# A helical minibinder against prefoldin subunit alpha

The binder covered a largely helical surface of prefoldin subunit alpha from Candidatus Woesearchaeota, where serines, asparagines and glutamates lay among small hydrophobic side chains, together with a neighbouring patch of strands. Structures, like every gain, loss or tie in binding, were computed rather than measured.

Target sequence: MSKMAEENDDNKAHESGHNHKEEAGDAELQQHYLDLQLLEAQIKELQQQAEAINSQVVEMSSAIASVQELSRDDKPKEALVPIAGGIFAKGEIKNTKNLVVSVGANVCVEKTADETVKLIKERLYELKKYNEQLVAQINQLSRATLSVESEVKNILRKKGSN

Starting binder, 94 residues: MLELLLETRSRYQVLKELLKEAVQEFLKAVAKGADGAEIISALFAAEQYLERFKPSYEAALSAAKELGDKEFEKQLKEDAEEMEKVIEEMEKAR

Modelled complex:
């Protein structure tokens, strides 16, 4: 329980300073291990968010490249249209310059290839800015982790010299 | 001609470039003596793209072979040499 931590007998005498130093060092070490656990959990959560953002960056960048390749010329293009479960139907893309883009809630709008690319690039810019913020936060927490680890090493070195 | 695998090709090309860029940022951080937090963060980004790049390469190669796209298959083999060097440099600096 916490009642032993509430007693102030530890502040009394230089004669028992050796035991108080070791006891205070153990308590400080235990607090640092708790801090490290919290920091590691926070970093892991931010890294998972960054991983999800990076996946979206790949998807949107790939979509831009695909739209640009599809619209490179006006020629109809043969394609396989996915049905389900790895089953495809042969089809022809007749209009390579105008696309139907889903904007959510079962709503689709017609956009040119250039309009589609511009829309995706705006979203991609926002995602990249958010990723920069996540990286900055991760770096800040990592520096705190290194600082706490350094303090743990110092406490352990002092114990070994005793 | 057959555009079935346009997304597969585009995904591969994008991941190749993103991985190269992330590795260059990691190597730059190491070379300038950035602090450990910055180096670890840059390495994490490079490893995330490497993890995605490997299956994208295999998918692109499989597609090139199935469709008989010899030109793309040749490009992929040339890219493999380049990317092996990029990855090796990252591992040496790790």
């Amino acid at each position: 329980m916490s009642k032993m931590a509430e007693e102030n007998d530890d502040n009394k005498a230089h004669e028992s300073g050796h035991n108080h130093k070791e006891e205070a060092g153990d308590a400080e070490l235990q607090q640092h291990y708790l801090d490290l656990q919290l920091l590691e959990a926070q970093i892991k959560e931010l890294q998972q968010q960054a991983e999800a953002i990076n996946s979206q960056v790949v998807e949107m960048s790939s979509a831009i490249a695909s739209v640009q390749e599809l619209s490179r010329d006006d020629k109809p293009k043969e394609a396989l249209v996915p049905i389900a479960g790895g089953i495809f139907a042969k089809g022809e893309i007749k209009n390579t310059k105008n696309l139907v883009v889903s904007v959510g809630a079962n709503v689709c709008v017609e956009k040119t290839a250039d309009e589609t690319v511009k829309l995706i690039k705006e979203r991609l810019y926002e995602l990249k800015k958010y990723n920069e913020q996540l990286v900055a936060q991760i770096n800040q927490l990592s520096r705190a982790t290194l600082s706490v680890e350094s303090e743990v090493k110092n406490i352990l070195r002092k114990k070994g010299s005793n | 001609m057959l555009e079935l695998l346009l997304e597969t090709r585009s995904r591969y090309q994008v991941l190749k470039e993103l991985l190269k860029e992330a590795v260059q940022e990691f190597l730059k951080a190491v070379a300038k003596g950035a602090d450990g937090a910055e180096i670890i963060s840059a390495l994490f980004a490079a490893e995330q793209y490497l993890e995605r790049f490997k299956p994208s390469y295999e998918a692109a190669l499989s597609a090139a072979k199935e469709l008989g796209d010899k030109e793309f298959e040749k490009q992929l083999k040339e890219d493999a040499e380049e990317m092996e060097k990029v990855i090796e440099e990252m591992e040496k600096a790790r």

The binder's first helix ran from the target's strands along its helical stretch between L70 and V58. The second helix faced target Q47 to V58 and also reached N139 and S142, while binder D35, in the preceding loop, formed a salt bridge with target R143. Each step applied one or more substitutions to the incumbent, the best binder so far, and was compared with it.

## The second helix and its partners in the first

Step 1 substituted I to R at position 40, and the predicted interface was better than that of the incumbent. The isoleucine, in the second helix, had made no lasting contact, and the arginine only grazed target L146. A charged side chain may suit the rim of an interface better than a hydrophobic one, but so faint a contact did not explain the gain. R40 was carried forward.

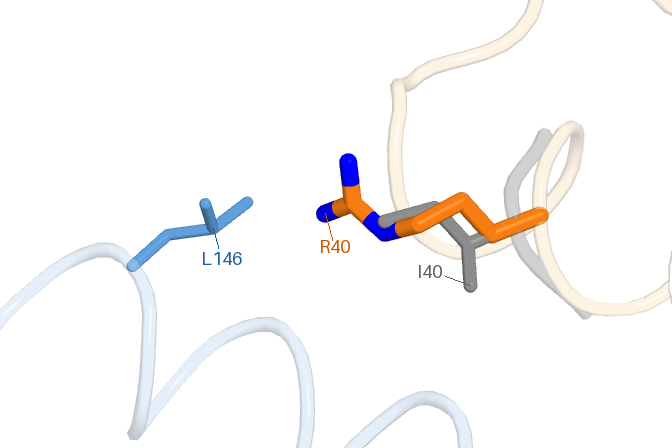
I to R at position 40, with the old side chain in gray, the new one in orange and target L146 in blue. The close-ups each come from a single predicted structure, whose polar contacts are dashed; the description keeps to bonds found in a majority of the models.

In step 2 the binder took on L to T at position 6, E to Y at position 7, R to E at position 11 and R to K at position 52, and its modelled engagement was severely impaired. The shorter T6 kept target E69 but lost S66, which Y7, like the glutamate before it, only brushed. E11 loosened the arginine's packing against target V58. K52 hydrogen-bonded to target S55 instead of the E51 backbone. Thinner packing along the first helix may have mattered, although no substitution was isolated.

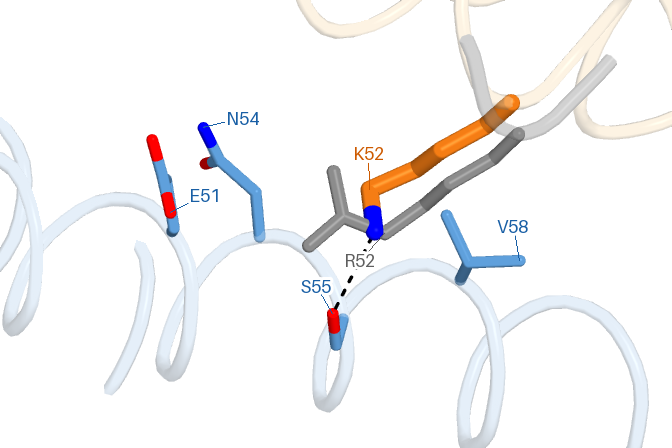
R to K at position 52, with target E51, N54, S55 and V58.

Step 3 combined L to R at position 2, V to I at position 14, S to K at position 41 and F to L at position 44, which were predicted to leave the binder holding far less tightly. The original residues had met target K77, S61, N139 and Q47, respectively, but the variant could not be placed reliably. Charge repulsion from target K77 and loss of the serine's hydrogen bond to N139 were possible causes.

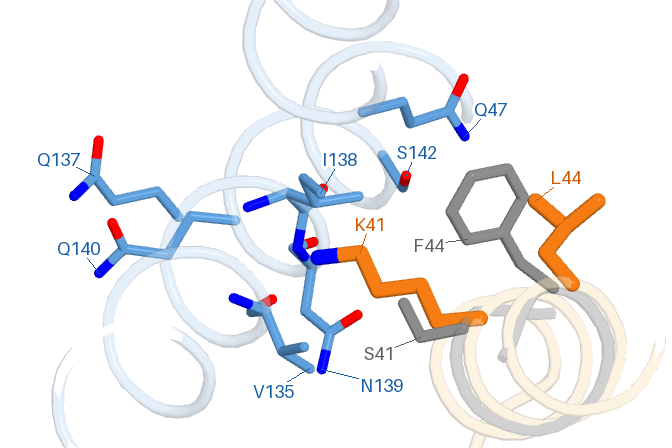
S to K at position 41 and F to L at position 44, overlaid on the earlier pose, with target residues including Q47, V135, N139 and S142.

For F to W at position 44, in step 4, the computed interface was about equal to the incumbent's. The phenylalanine had rested on target Q47, and the larger indole extended to A50 and E51 as well. The site apparently had room for a bigger ring without rewarding it, and F44 stayed.

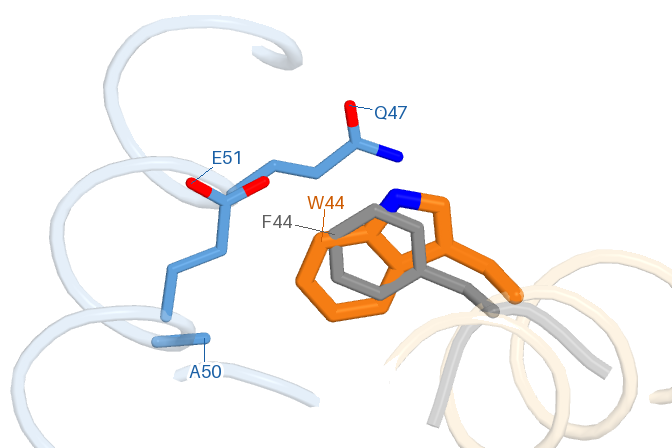
F to W at position 44, with target Q47, A50 and E51.

## The surfaces around target S66 and N139

Step 5 introduced M to N at position 1, L to Q at position 6, S to K at position 10 and Q to S at position 48, and predicted engagement fell sharply. N1 lost a faint contact with target E78, and Q6 retained little of the leucine's packing on S66 and E69. K10 still hydrogen-bonded to target S66, and S48 bonded to both E51 and N54. Elsewhere, binder R11 and Y49 came away from target V58, while binder V14 and L18 gained packing. The interface seemed to have shifted, and keeping hydrogen bonds was not enough.

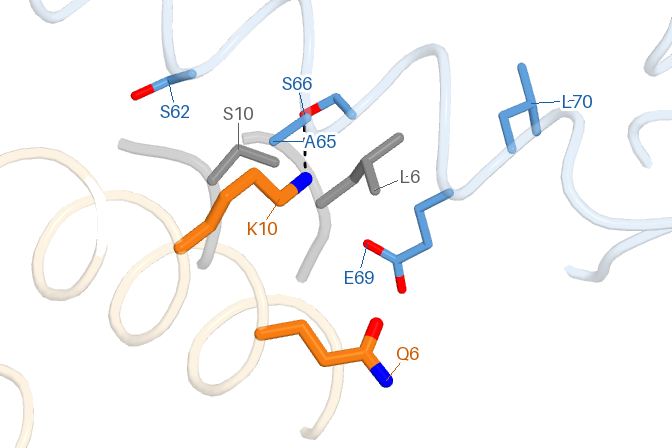
S to K at position 10 and L to Q at position 6, with target S62, A65, S66, E69 and L70.

In step 6, E to R at position 3, L to F at position 15, L to I at position 18 and A to G at position 37 left the binder with far weaker expected binding. Both leucines had lain against target V58, A37 against N139 and R143, and E3 just within reach of L80. No dependable pose emerged to show what replaced these contacts. Reshaped hydrophobic packing or glycine's tendency to destabilize helices could have contributed.

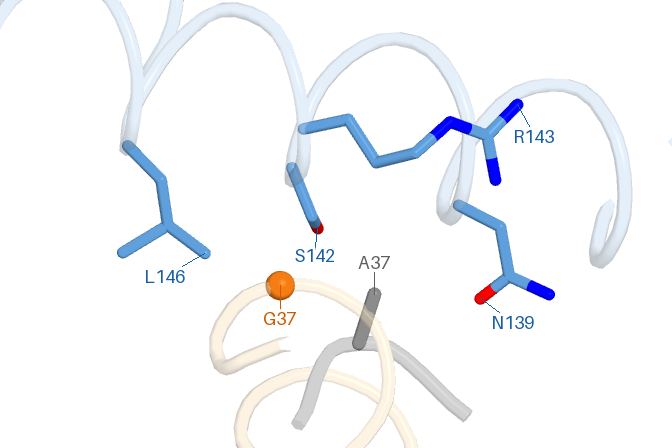
A to G at position 37, with target N139, S142, R143 and L146.

Step 7 made a single substitution, S to Y at position 10, and the predicted interface was far worse than the incumbent's. The serine had fitted against target S62 and S66, hydrogen-bonding to the latter. The tyrosine spread over target A65, S66 and E69 and bonded to E69 instead, while binder L6 lost its packing on S66. The ring was probably too bulky for this close approach between helices.

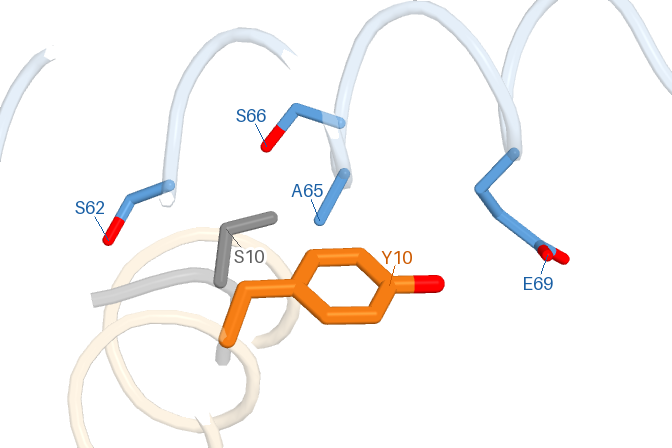
S to Y at position 10, with target S62, A65, S66 and E69.

## The strand patch and the start of the second helix

When the binder took on L to E at position 4 in step 8, its modelled engagement was impaired. The leucine, early in the first helix, had only skimmed target L80, whereas the glutamate lay against F88. Both are hydrophobic strand residues, so the new contact may have cost the carboxylate some hydration without offering a polar partner.

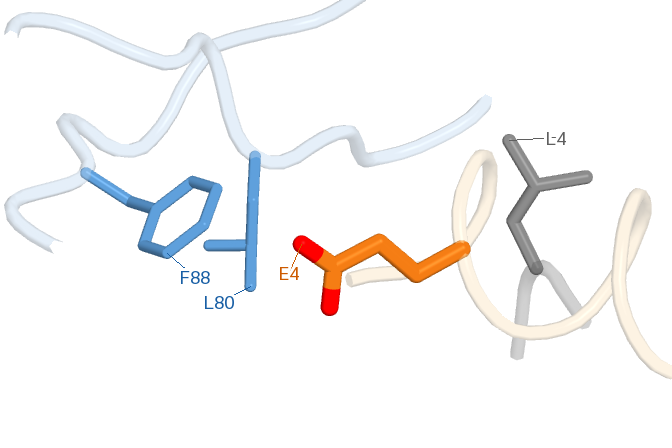
L to E at position 4, with the old binder overlaid on the new pose beside target L80 and F88.

Step 9, A to N at position 37, was predicted to leave the binder attached far less tightly. The alanine had sat against target N139 and R143, and the variant had no trustworthy bound arrangement. Asparagine is larger, more polar and less favorable in a helix, and any of these differences might have been responsible.

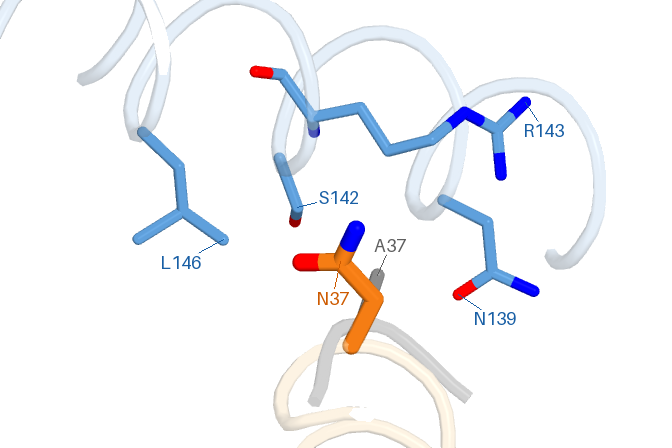
A to N at position 37, with target N139, S142, R143 and L146.

Step 10 joined L to H at position 4, L to M at position 6, E to D at position 17 and S to T at position 41, giving a computed interface worse than the incumbent's. H4 lost the light contact with target L80, M6 exchanged S66 for L70, and position 17 remained off the interface. T41 kept the hydrogen bond to target N139 and added packing on it and V135, but binder A37 lost N139. The added methyl group may have crowded that site, though its effect was not isolated.

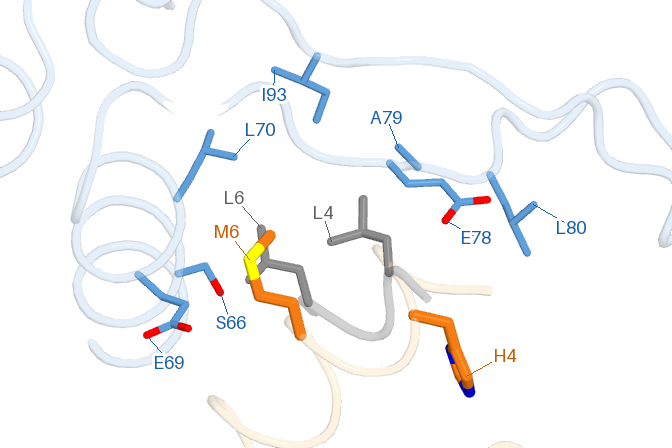
L to M at position 6 and L to H at position 4, with target residues including S66, E69, L70 and L80.

## The helical face from target Q47 to E69

In step 11 the binder acquired E to V at position 3, S to N at position 10, A to Y at position 45 and Q to N at position 48, and its predicted engagement was enhanced. V3 settled on target A79, a hydrophobic pairing where the glutamate had only brushed L80. N10 preserved the hydrogen bond to target S66 and added one to E69, as a compact amide can. Y45 reached target N54, N131 and V135 from a position that had lacked steady contact, and N48 moved its hydrogen bond from target E51 to N54.

Binder R9 also gained a salt bridge with target E69, and R11 a backbone hydrogen bond with S62. Both helices thus made new contacts, and no one substitution could be credited. All four were carried forward.

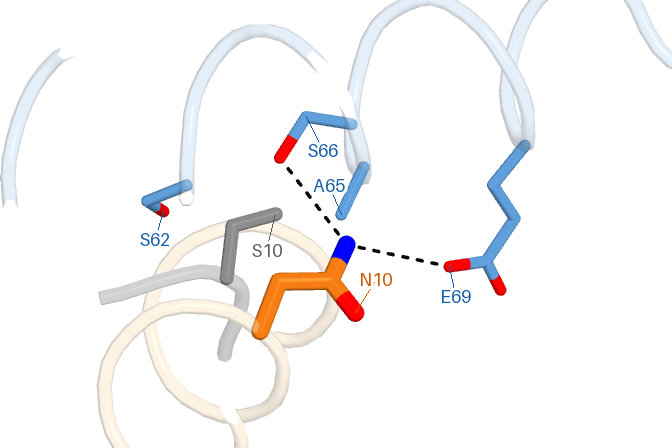
S to N at position 10, with target S62, A65, S66 and E69.

Step 12 brought L to I at position 6, R to I at position 9, L to W at position 15 and F to Y at position 44, leaving much looser predicted binding. I6 gave up most of the packing on target S66 and E69, and I9 could not maintain the salt bridge. W15 stayed on target V58, while Y44 kept Q47 but traded packing on A50 and E51 for a hydrogen bond to E51. The weakened hold around target E69 was a plausible cause, although binder R11, A37 and Y45 also lost contacts.

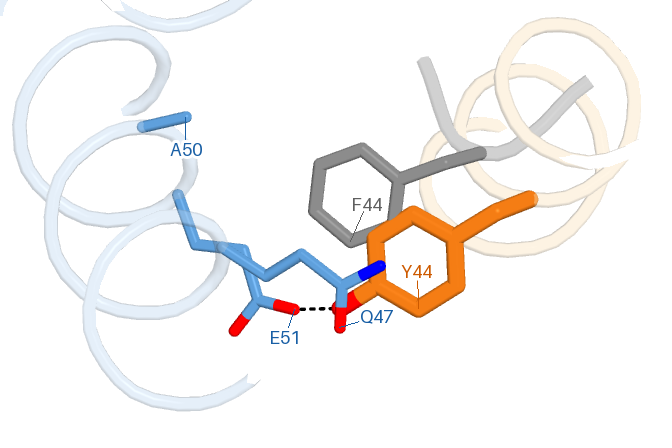
F to Y at position 44, with target Q47, A50 and E51.

For step 13, comprising R to N at position 9, L to M at position 15, R to A at position 40 and F to I at position 44, the modelled interface was far poorer than the incumbent's. No reliable pose was obtained, so the cause remained uncertain. The variant lacked the charge that had paired with target E69, the leucine on V58, the arginine near S142 and L146, and the ring covering Q47, A50 and E51.

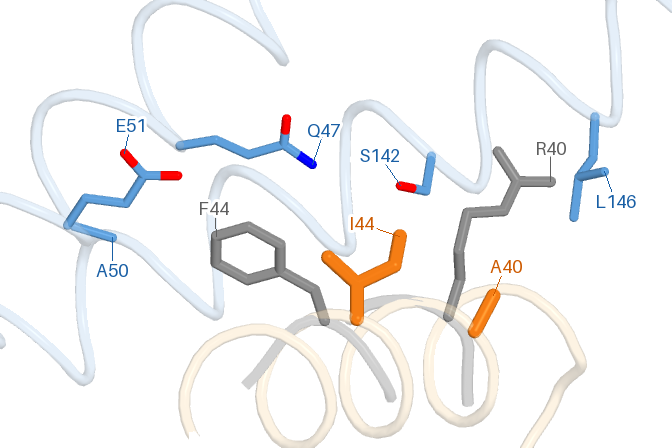
F to I at position 44 and R to A at position 40, with target Q47, A50, E51, S142 and L146.

## The tip and middle of the first helix

With L to N at position 2, in step 14, expected engagement was roughly preserved. The leucine had lightly touched target K77 and E78, and the asparagine still grazed E78. This peripheral position apparently had little need of a hydrophobic side chain. The incumbent was retained.

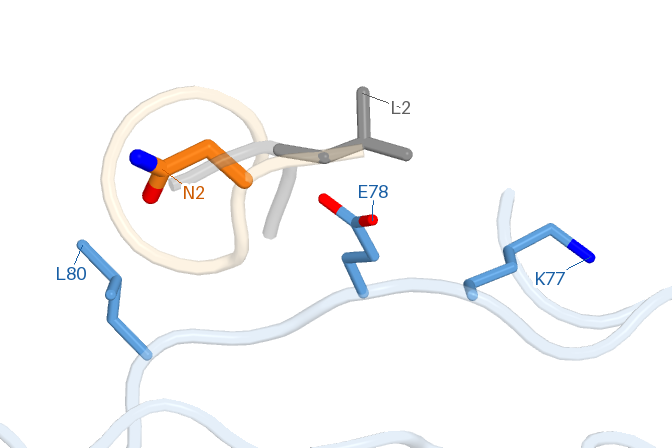
L to N at position 2, with target K77, E78 and L80.

In step 15, R to K at position 11 was predicted to leave the binder holding about as tightly. Lysine reproduced both the packing on target V58 and the backbone hydrogen bond with S62, suggesting that either long, basic side chain could serve. R11 stayed.

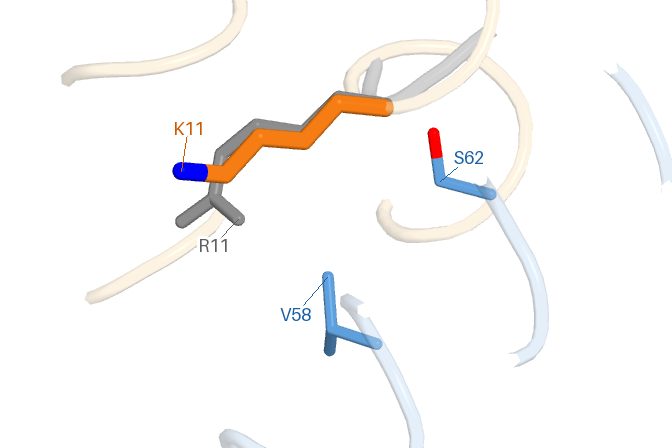
R to K at position 11, with target V58 and S62.

## The interface as a whole

The best design came from step 11 and differed from the start by V3, N10, R40, Y45 and N48. Its interface was modelled with confidence, and its predicted binding was far better than that of the starting binder.

Final sequence: MLVLLLETRNRYQVLKELLKEAVQEFLKAVAKGADGAEIRSALFYAENYLERFKPSYEAALSAAKELGDKEFEKQLKEDAEEMEKVIEEMEKAR

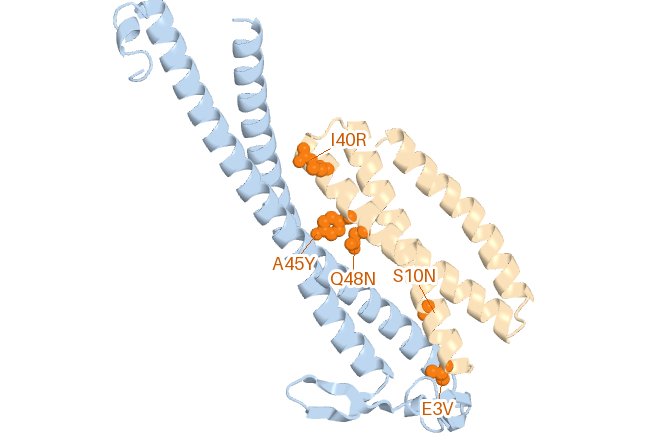
The whole final complex, with the target in pale blue, the binder in pale orange and side chains that differ from the start as orange spheres.

On the first helix, the predictions favored a compact hydrogen-bonding residue at position 10 facing target S66, with L6 and R9 engaging target E69. Every replacement of L6 or R9 accompanied a loss, though always alongside other substitutions. Target V58 was covered by binder L15, Y49 and arginine or lysine at position 11. Hydrophobic residues at positions 3 and 4 appeared to suit the target's strands.

On the second helix, they favored alanine at position 37, arginine over isoleucine at 40, and phenylalanine or tryptophan at 44. Binder D35 and S41 supplied polar links to target R143 and N139. Y45 and N48, supported only as part of a group, converged on target N54.

The clearest choices to avoid were tyrosine at position 10, asparagine at 37 and, less severely, glutamate at 4. Extra contact alone did not ensure better predicted binding, and small side chains seemed best where the helices of binder and target approached closely.